The starting design was a 63-residue minibinder that laid two helices against its target, a Knr4/Smi1-like domain-containing protein from Bacteroidota.

Target sequence: MKDFENILIENGWKKHIENSENSSLIFEDIEKMIGFKLPDDYSEYVQNFYGGENFIGNEYIILWDLNDLVEYNQDYEIIQNLKNIIGIGGNGGGEFIGIEYLKDSEYRIVLCPLIGMNEKDFMEIGSSFSDFLMRLQLGKNWFK

Starting binder sequence: MSLKELREIARKSIIKFLKMKKRIKKEGGDYSEYLEELDEEFLEFLREAREYILEEAREEKKK

The two are predicted to dock like this:
Amino acid sequence: MKDFENILIENGWKKHIENSENSSLIFEDIEKMIGFKLPDDYSEYVQNFYGGENFIGNEYIILWDLNDLVEYNQDYEIIQNLKNIIGIGGNGGGEFIGIEYLKDSEYRIVLCPLIGMNEKDFMEIGSSFSDFLMRLQLGKNWFK
Amino acid sequence: MSLKELREIARKSIIKFLKMKKRIKKEGGDYSEYLEELDEEFLEFLREAREYILEEAREEKKK
């Protein structure tokens, strides 16, 4: 069913008891800020897991907590500088991991610099949140 | 220093850098080449600092 959840648990991410009333309000704020709905697989992850950071395969990954998404996107000015994207984490070295809305409920996961951020520098690191994690578990590197 | 501590220092540094760039842009002159050079140098510094810390983290996992 959810192979990505096993990947996260194996690498130290922690599940929590969901508070659906607070999560719904936070999701409404997020979707208002970004102008699109979050994809189902990421939505399931971010509602059921605390944020965390660790290696998955060969890459160090930070995934932000649901409660931090609005603040971090605002502080880094991701929404102010880019369209059709939300930052969801980073690599600890000046790049953020984002979910880009493409069209018709299609998405991709990209890596992008926080400094001089520009759509031309998006690097696709997954065709979905699940695929992004699976690529990492399989040992793929995104910096070559 | 821990990876979590480095991550927070890096976050604050990035935010300060972004604010500095906005202030420079508001002053009106042609600083575009200078700002691009600063971006590149700051990104390189962040990547080098990250690699140093990740190398230490990998060595600790070997134990």

The binder's first helix ran from the target's E53 to a helical patch around Y76. Its second helix crossed the target's loops at I115 and N91 to G94, then reached the strand residues F55 and Y60. All structures and changes in binding described here were predicted, not measured. Each round edited the parent sequence, meaning the best design so far.

Round 1 changed F to L at position 17, L to N at position 46 and R to K at position 47. F17 had rested on target I115, L46 had grazed target G93 and G94, and R47 had formed a salt bridge with target E95. In terms of predicted binding, the edits made the binder inferior to the parent sequence. The variant could not be placed reliably, so no new contacts explained the loss.

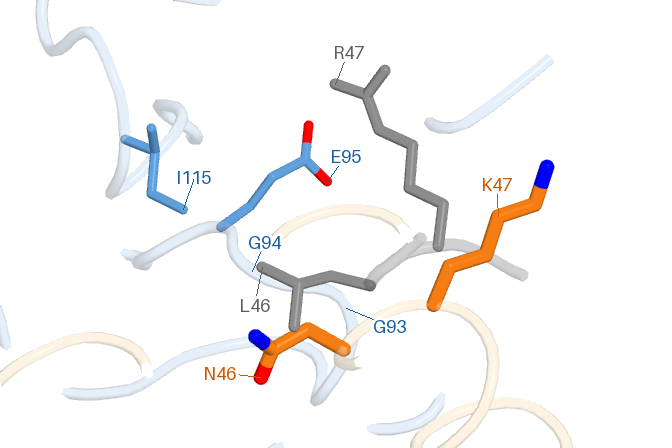
L to N at position 46 and R to K at position 47 near target G93, G94 and E95, with old side chains gray, new ones orange and target residues blue. The close-ups each come from a single predicted structure, whose polar contacts are dashed; some don't hold up in repeat predictions, and the text doesn't count them.

Round 2 changed R to V at position 11, I to M at position 15 and K to A at position 61. On the target, R11 had touched Y72 and Y76, I15 had touched D75 and Y76, and K61 had met F55. The variant performed worse than the parent sequence in the prediction. Its placement was uncertain, though disturbing two neighbors of target Y76 may have been costly.

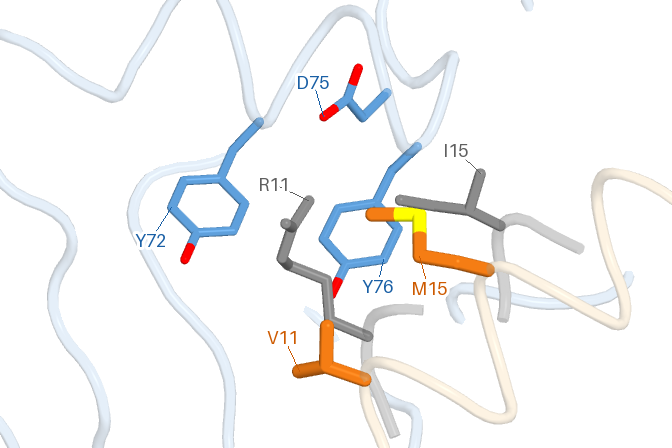
R to V at position 11 and I to M at position 15, with target Y72, D75 and Y76.

Round 3 changed K to I at position 61, where the lysine had leaned on target F55. The resulting binder was predicted to be about as tight as the parent sequence, which was retained. Isoleucine also met F55, while binder I14 lost contact with target I115. The aromatic ring apparently accepted either side chain's hydrocarbon.

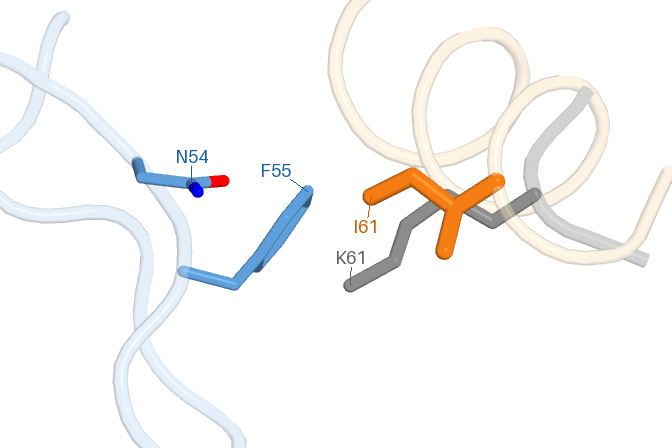
K to I at position 61, with target N54 and F55.

Round 4 changed K to R at position 4, which had only brushed target E53. Following the edit, predicted binding was essentially unaltered, and the parent sequence stayed. Arginine made the same marginal contact, so exchanging one positive side chain for another seemed to add little.

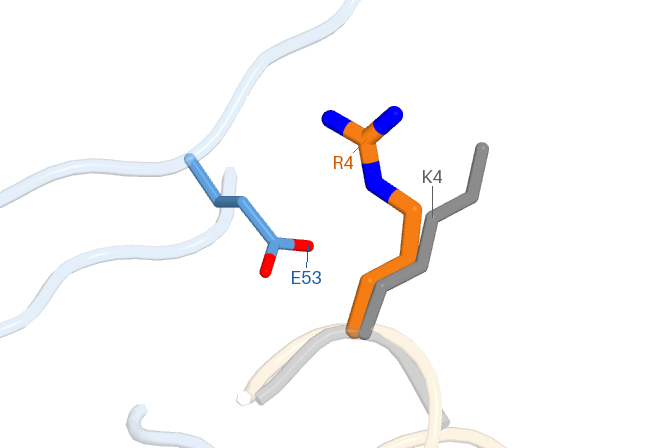
K to R at position 4, with target E53.

Round 5 changed L to M at position 18, K to L at position 21 and R to H at position 50. L18 had sat against target Y76, and K21 had skimmed target G116. R50 had lain along target N91 to G93, hydrogen bonding to the N91 backbone and pairing with target E59. The edits made the binder far inferior to the parent sequence in predicted binding. No dependable complex emerged, but histidine, shorter and mostly neutral, plausibly could not do the arginine's several jobs.

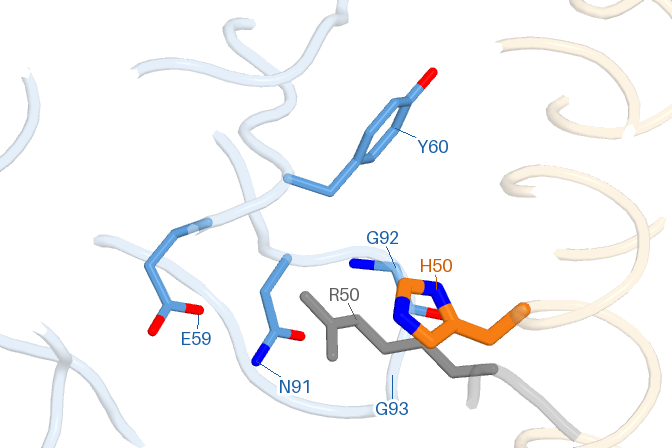
R to H at position 50, with target E59 and N91 to G93.

Round 6 changed K to M at position 4, R to K at position 7 and L to E at position 46. R7 had contacted target I62 and formed a salt bridge with target E53, whereas K4 and L46 had made only light contacts. This variant was predicted to perform far worse than the parent sequence. It had no trustworthy pose. One possible cause was a carboxylate beside the target's glycine loop, which offered no positive partner.

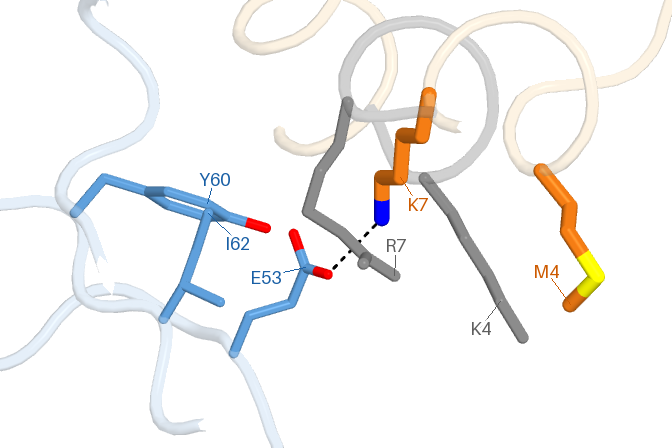
K to M at position 4 and R to K at position 7, with target E53, Y60 and I62.

Round 7 changed L to Q at position 3, L to F at position 46 and L to E at position 54. L3 had touched target Y60, L54 had covered target F55 and Y60, and L46 had bordered the glycine loop. The result was a looser predicted binder than the parent sequence. Its contacts could not be established, although trading leucines for polar residues beside aromatic rings may have contributed.

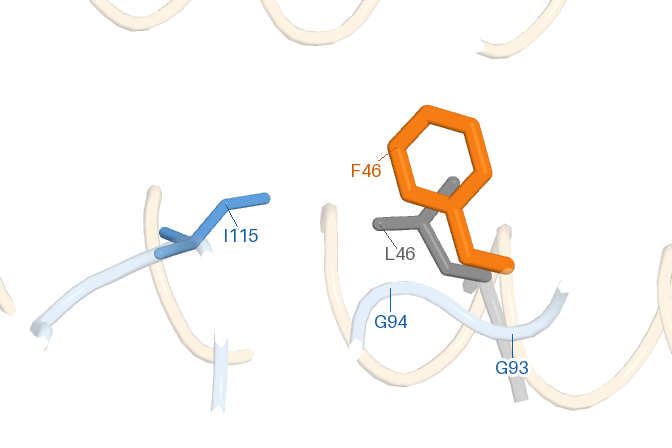
L to F at position 46, with target G93, G94 and I115.

Round 8 changed R to L at position 7, the partner of target E53 and I62. Afterward, computed binding was about the same, and the edit was not kept. Leucine settled against target Y60 and G92, while binder I14 lost target I115. The new nonpolar packing perhaps offset the missing salt bridge.

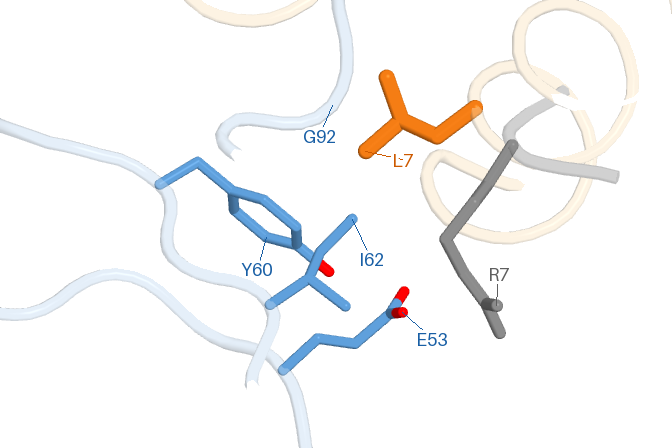
R to L at position 7, with target E53, Y60, I62 and G92.

Round 9 changed I to R at position 14, which had nestled among target Y76, L114 and I115. For predicted binding, the edit left the binder inferior to the parent sequence. No reliable pose was found. A long, charged side chain probably suited these hydrophobic surroundings poorly, since burying a charge strips away its water.

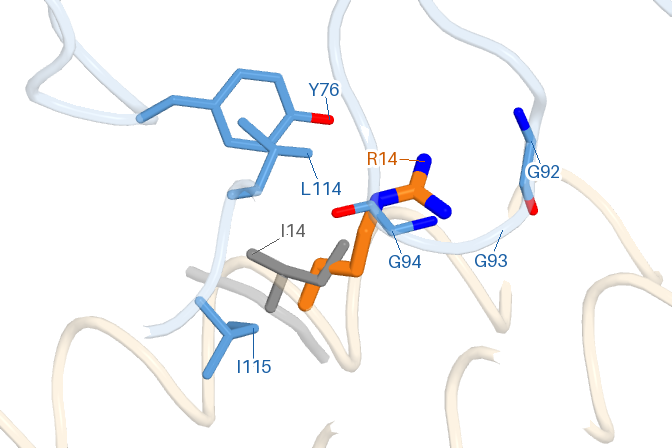
I to R at position 14, overlaid on the parent's pose, with target Y76, L114 and I115.

Round 10 changed L to A at position 46, which had only just reached target G93 and G94. The modelled variant performed worse than the parent sequence and could not be positioned with confidence. Such faint contacts did not explain the loss, though leucine may have filled space or supported neighboring side chains.

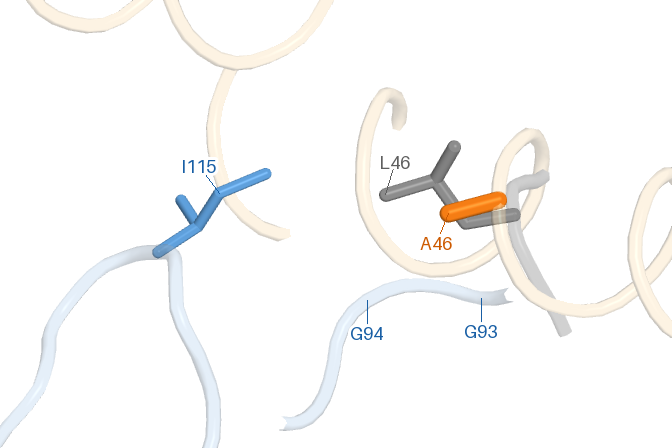
L to A at position 46, with target G93, G94 and I115.

Round 11 changed I to Y at position 14, R to S at position 50 and R to F at position 58. On the target, I14 had met Y76, L114 and I115, R50 had held E59 and the glycine loop, and R58 had lain on F55. The resulting binder was predicted to be far looser than the parent sequence. With no credible complex, crowding at position 14 and lost reach at position 50 remained only possibilities.

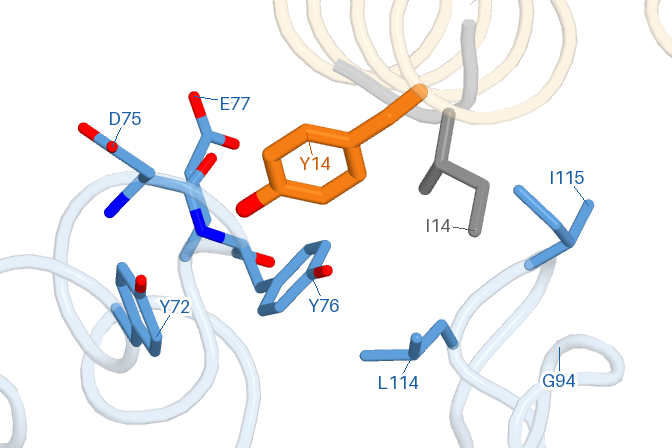
I to Y at position 14, overlaid on the parent's pose, with target Y76, L114 and I115.

Round 12 changed R to H at position 11, L to K at position 43 and E to A at position 55. R11 had touched target Y72 and Y76, L43 had touched target P113 and I115, and binder E55 had lacked a steady partner. Following these edits, predicted binding was enhanced, and all three entered the parent sequence.

H11 kept both tyrosine contacts and added a hydrogen bond to target Y76. K43 retained only target I115, and A55 made no lasting contact. Elsewhere, binder A57 gained target Y60, while I14 lost target I115 and R47 lost its salt bridge to target E95. Histidine's ability to pack and hydrogen bond at once may have helped, but no edit was tested alone.

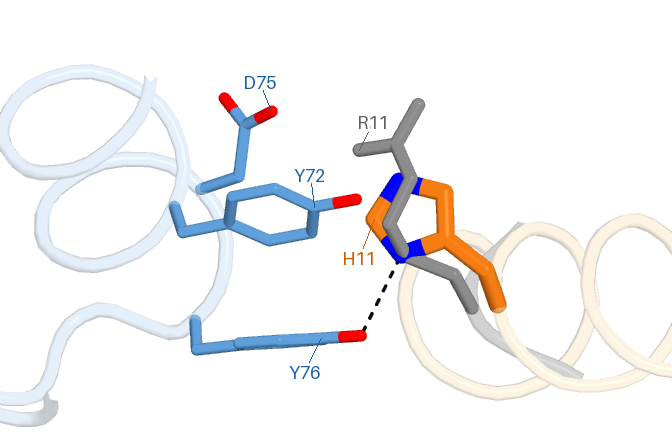
R to H at position 11, with target Y72, D75 and Y76.

Round 13 changed I to V at position 15, K to W at position 22 and K to M at position 43. I15 had contacted target D75 and Y76, K22 had formed a salt bridge with target E77, and K43 had touched target I115. In computed binding, the edits made the binder far inferior to the new parent sequence. V15 kept only Y76, W22 found no stable partner, and M43 stayed on I115. Binder H11 gained a hydrogen bond to target D75, which apparently could not make up for the lost charge pair and packing.

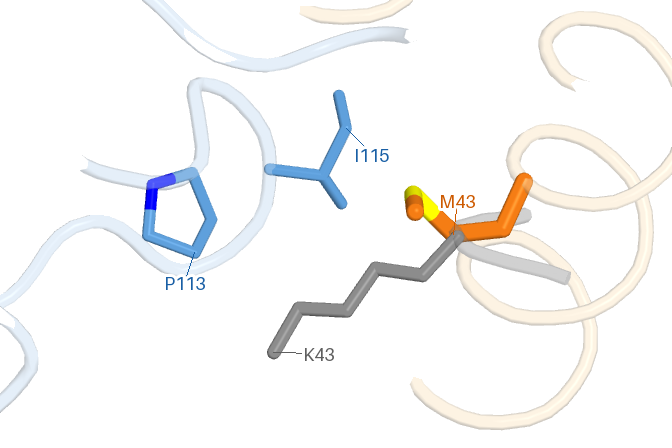
K to M at position 43, with target P113 and I115.

Round 14 changed L to Y at position 3, R to D at position 50 and L to V at position 54. In this parent, L3 had merely grazed target E53 and Y60, R50 had held target N91 to G93, and L54 had covered target F55 and Y60. The variant was predicted to perform worse than the parent sequence. Y3 reached E53 and V54 kept both rings, but D50 touched only G92. Binder K61 gained a hydrogen bond to the target's E53 backbone, while binder R7, I15 and L46 lost packing on target E53, Y76 and G94, respectively. The short aspartate's weaker hold on the loop was a likely contributor.

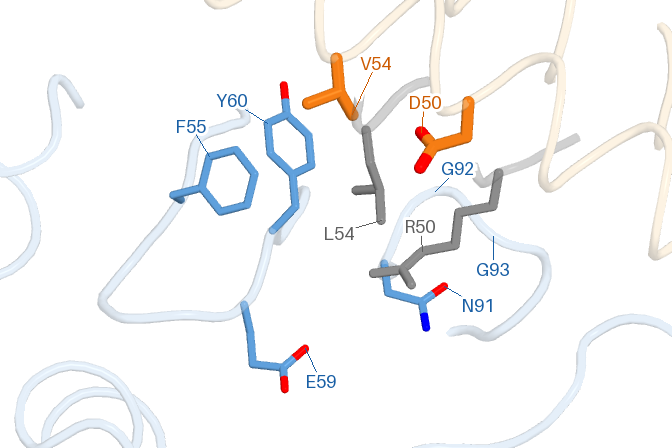
R to D at position 50 and L to V at position 54, with target F55, Y60 and N91 to G93.

Round 15 changed R to Q at position 50, where arginine had spanned target N91 to G93 and bonded to the N91 backbone. This gave a looser predicted binder than the parent sequence. Glutamine preserved the hydrogen bond and both glycine contacts but no longer packed against N91. The bond alone was thus apparently insufficient, and arginine's length or charge probably mattered too.

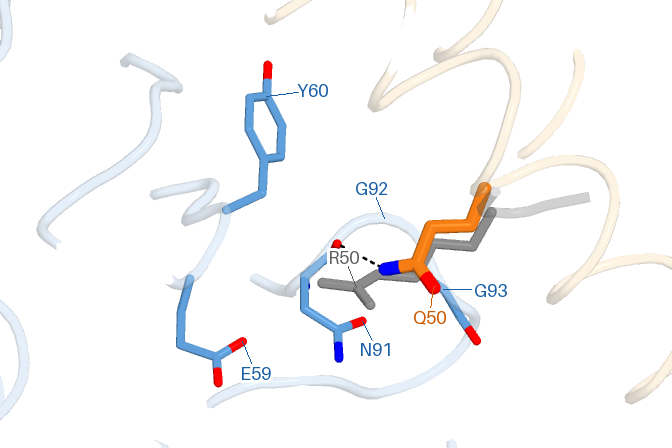
R to Q at position 50, with target E59 and N91 to G93.

Round 16 changed L to E at position 54, which had rested on target F55 and Y60. Following the edit, predicted binding was reduced. Glutamate still touched both rings but lay close to target E59, and binder R50 lost its hydrogen bond to target N91. Repulsion between the two acids may have unsettled this region.

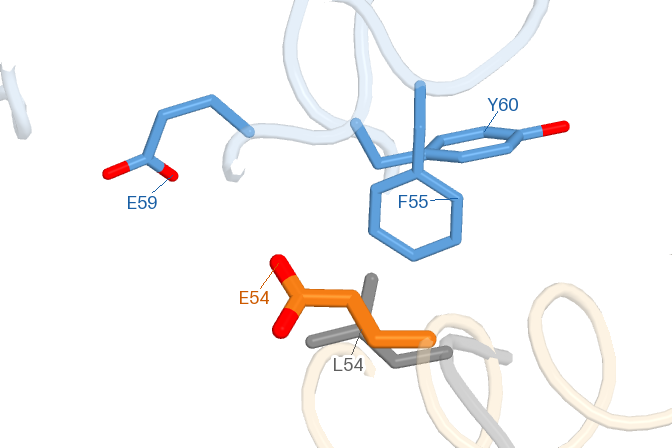
L to E at position 54, with target F55, E59 and Y60.

Round 17 changed I to A at position 15, D to E at position 39 and L to M at position 46. On the target, I15 had met D75 and Y76, D39 had met I115, and L46 had pressed on G94. The edits left the binder far inferior to the parent sequence in modelled binding. E39 kept its contact, but A15 and M46 only skimmed their partners. Thinner packing seemingly outweighed new hydrogen bonds from binder R7 to target Y72 and from binder H11 to target D75.

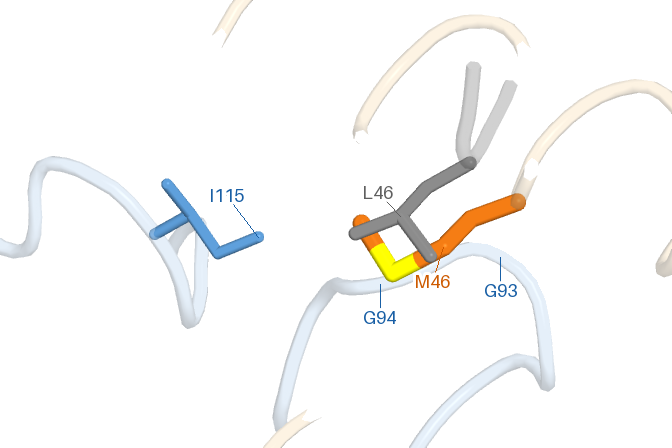
L to M at position 46, with target G93, G94 and I115.

Round 18 changed L to A at position 3, which had lightly touched target E53 and Y60. The variant performed better than the parent sequence in the prediction and replaced it. A3 just brushed Y60, and binder K4 took over packing on E53 from R7, which kept its salt bridge. The contacts did not clearly explain the gain, though a small, helix-favoring residue may have let this end settle more comfortably.

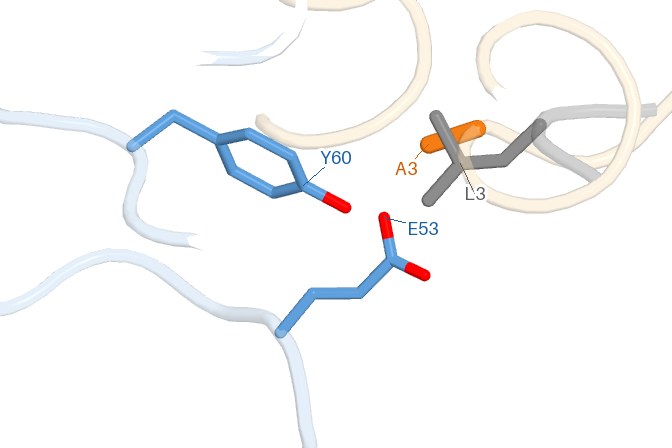
L to A at position 3, with target E53 and Y60.

The best design overall carried L to A at position 3, R to H at position 11, L to K at position 43 and E to A at position 55. It was predicted to bind far better than the start, with a confidently modelled interface.

Final binder sequence: MSAKELREIAHKSIIKFLKMKKRIKKEGGDYSEYLEELDEEFKEFLREAREYILAEAREEKKK

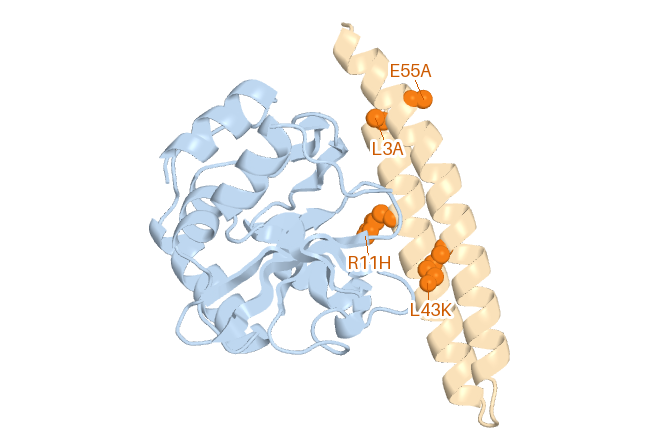
The whole final complex, with the target pale blue, the binder pale orange and side chains that differ from the start as orange spheres.

On the binder's first helix, the predictions favored surrounding target Y76 with a hydrogen-bonding H11 and hydrophobic I14, I15 and L18, with a small residue at position 3. Positive R7 and K22 paired with target E53 and E77, although leucine served about equally at position 7. Binder F17, D39, F42 and K43 gathered around target I115. On the second helix, the predictions favored leucine at position 46 and arginine at position 50 along the target's glycine loop, and a nonpolar L54 over target F55 and Y60. They argued against arginine at position 14, alanine at position 46, a shorter side chain at position 50 and an acid at position 54. Less directly, because those edits came in groups, they also discouraged shrinking I15 or giving up the K22 salt bridge.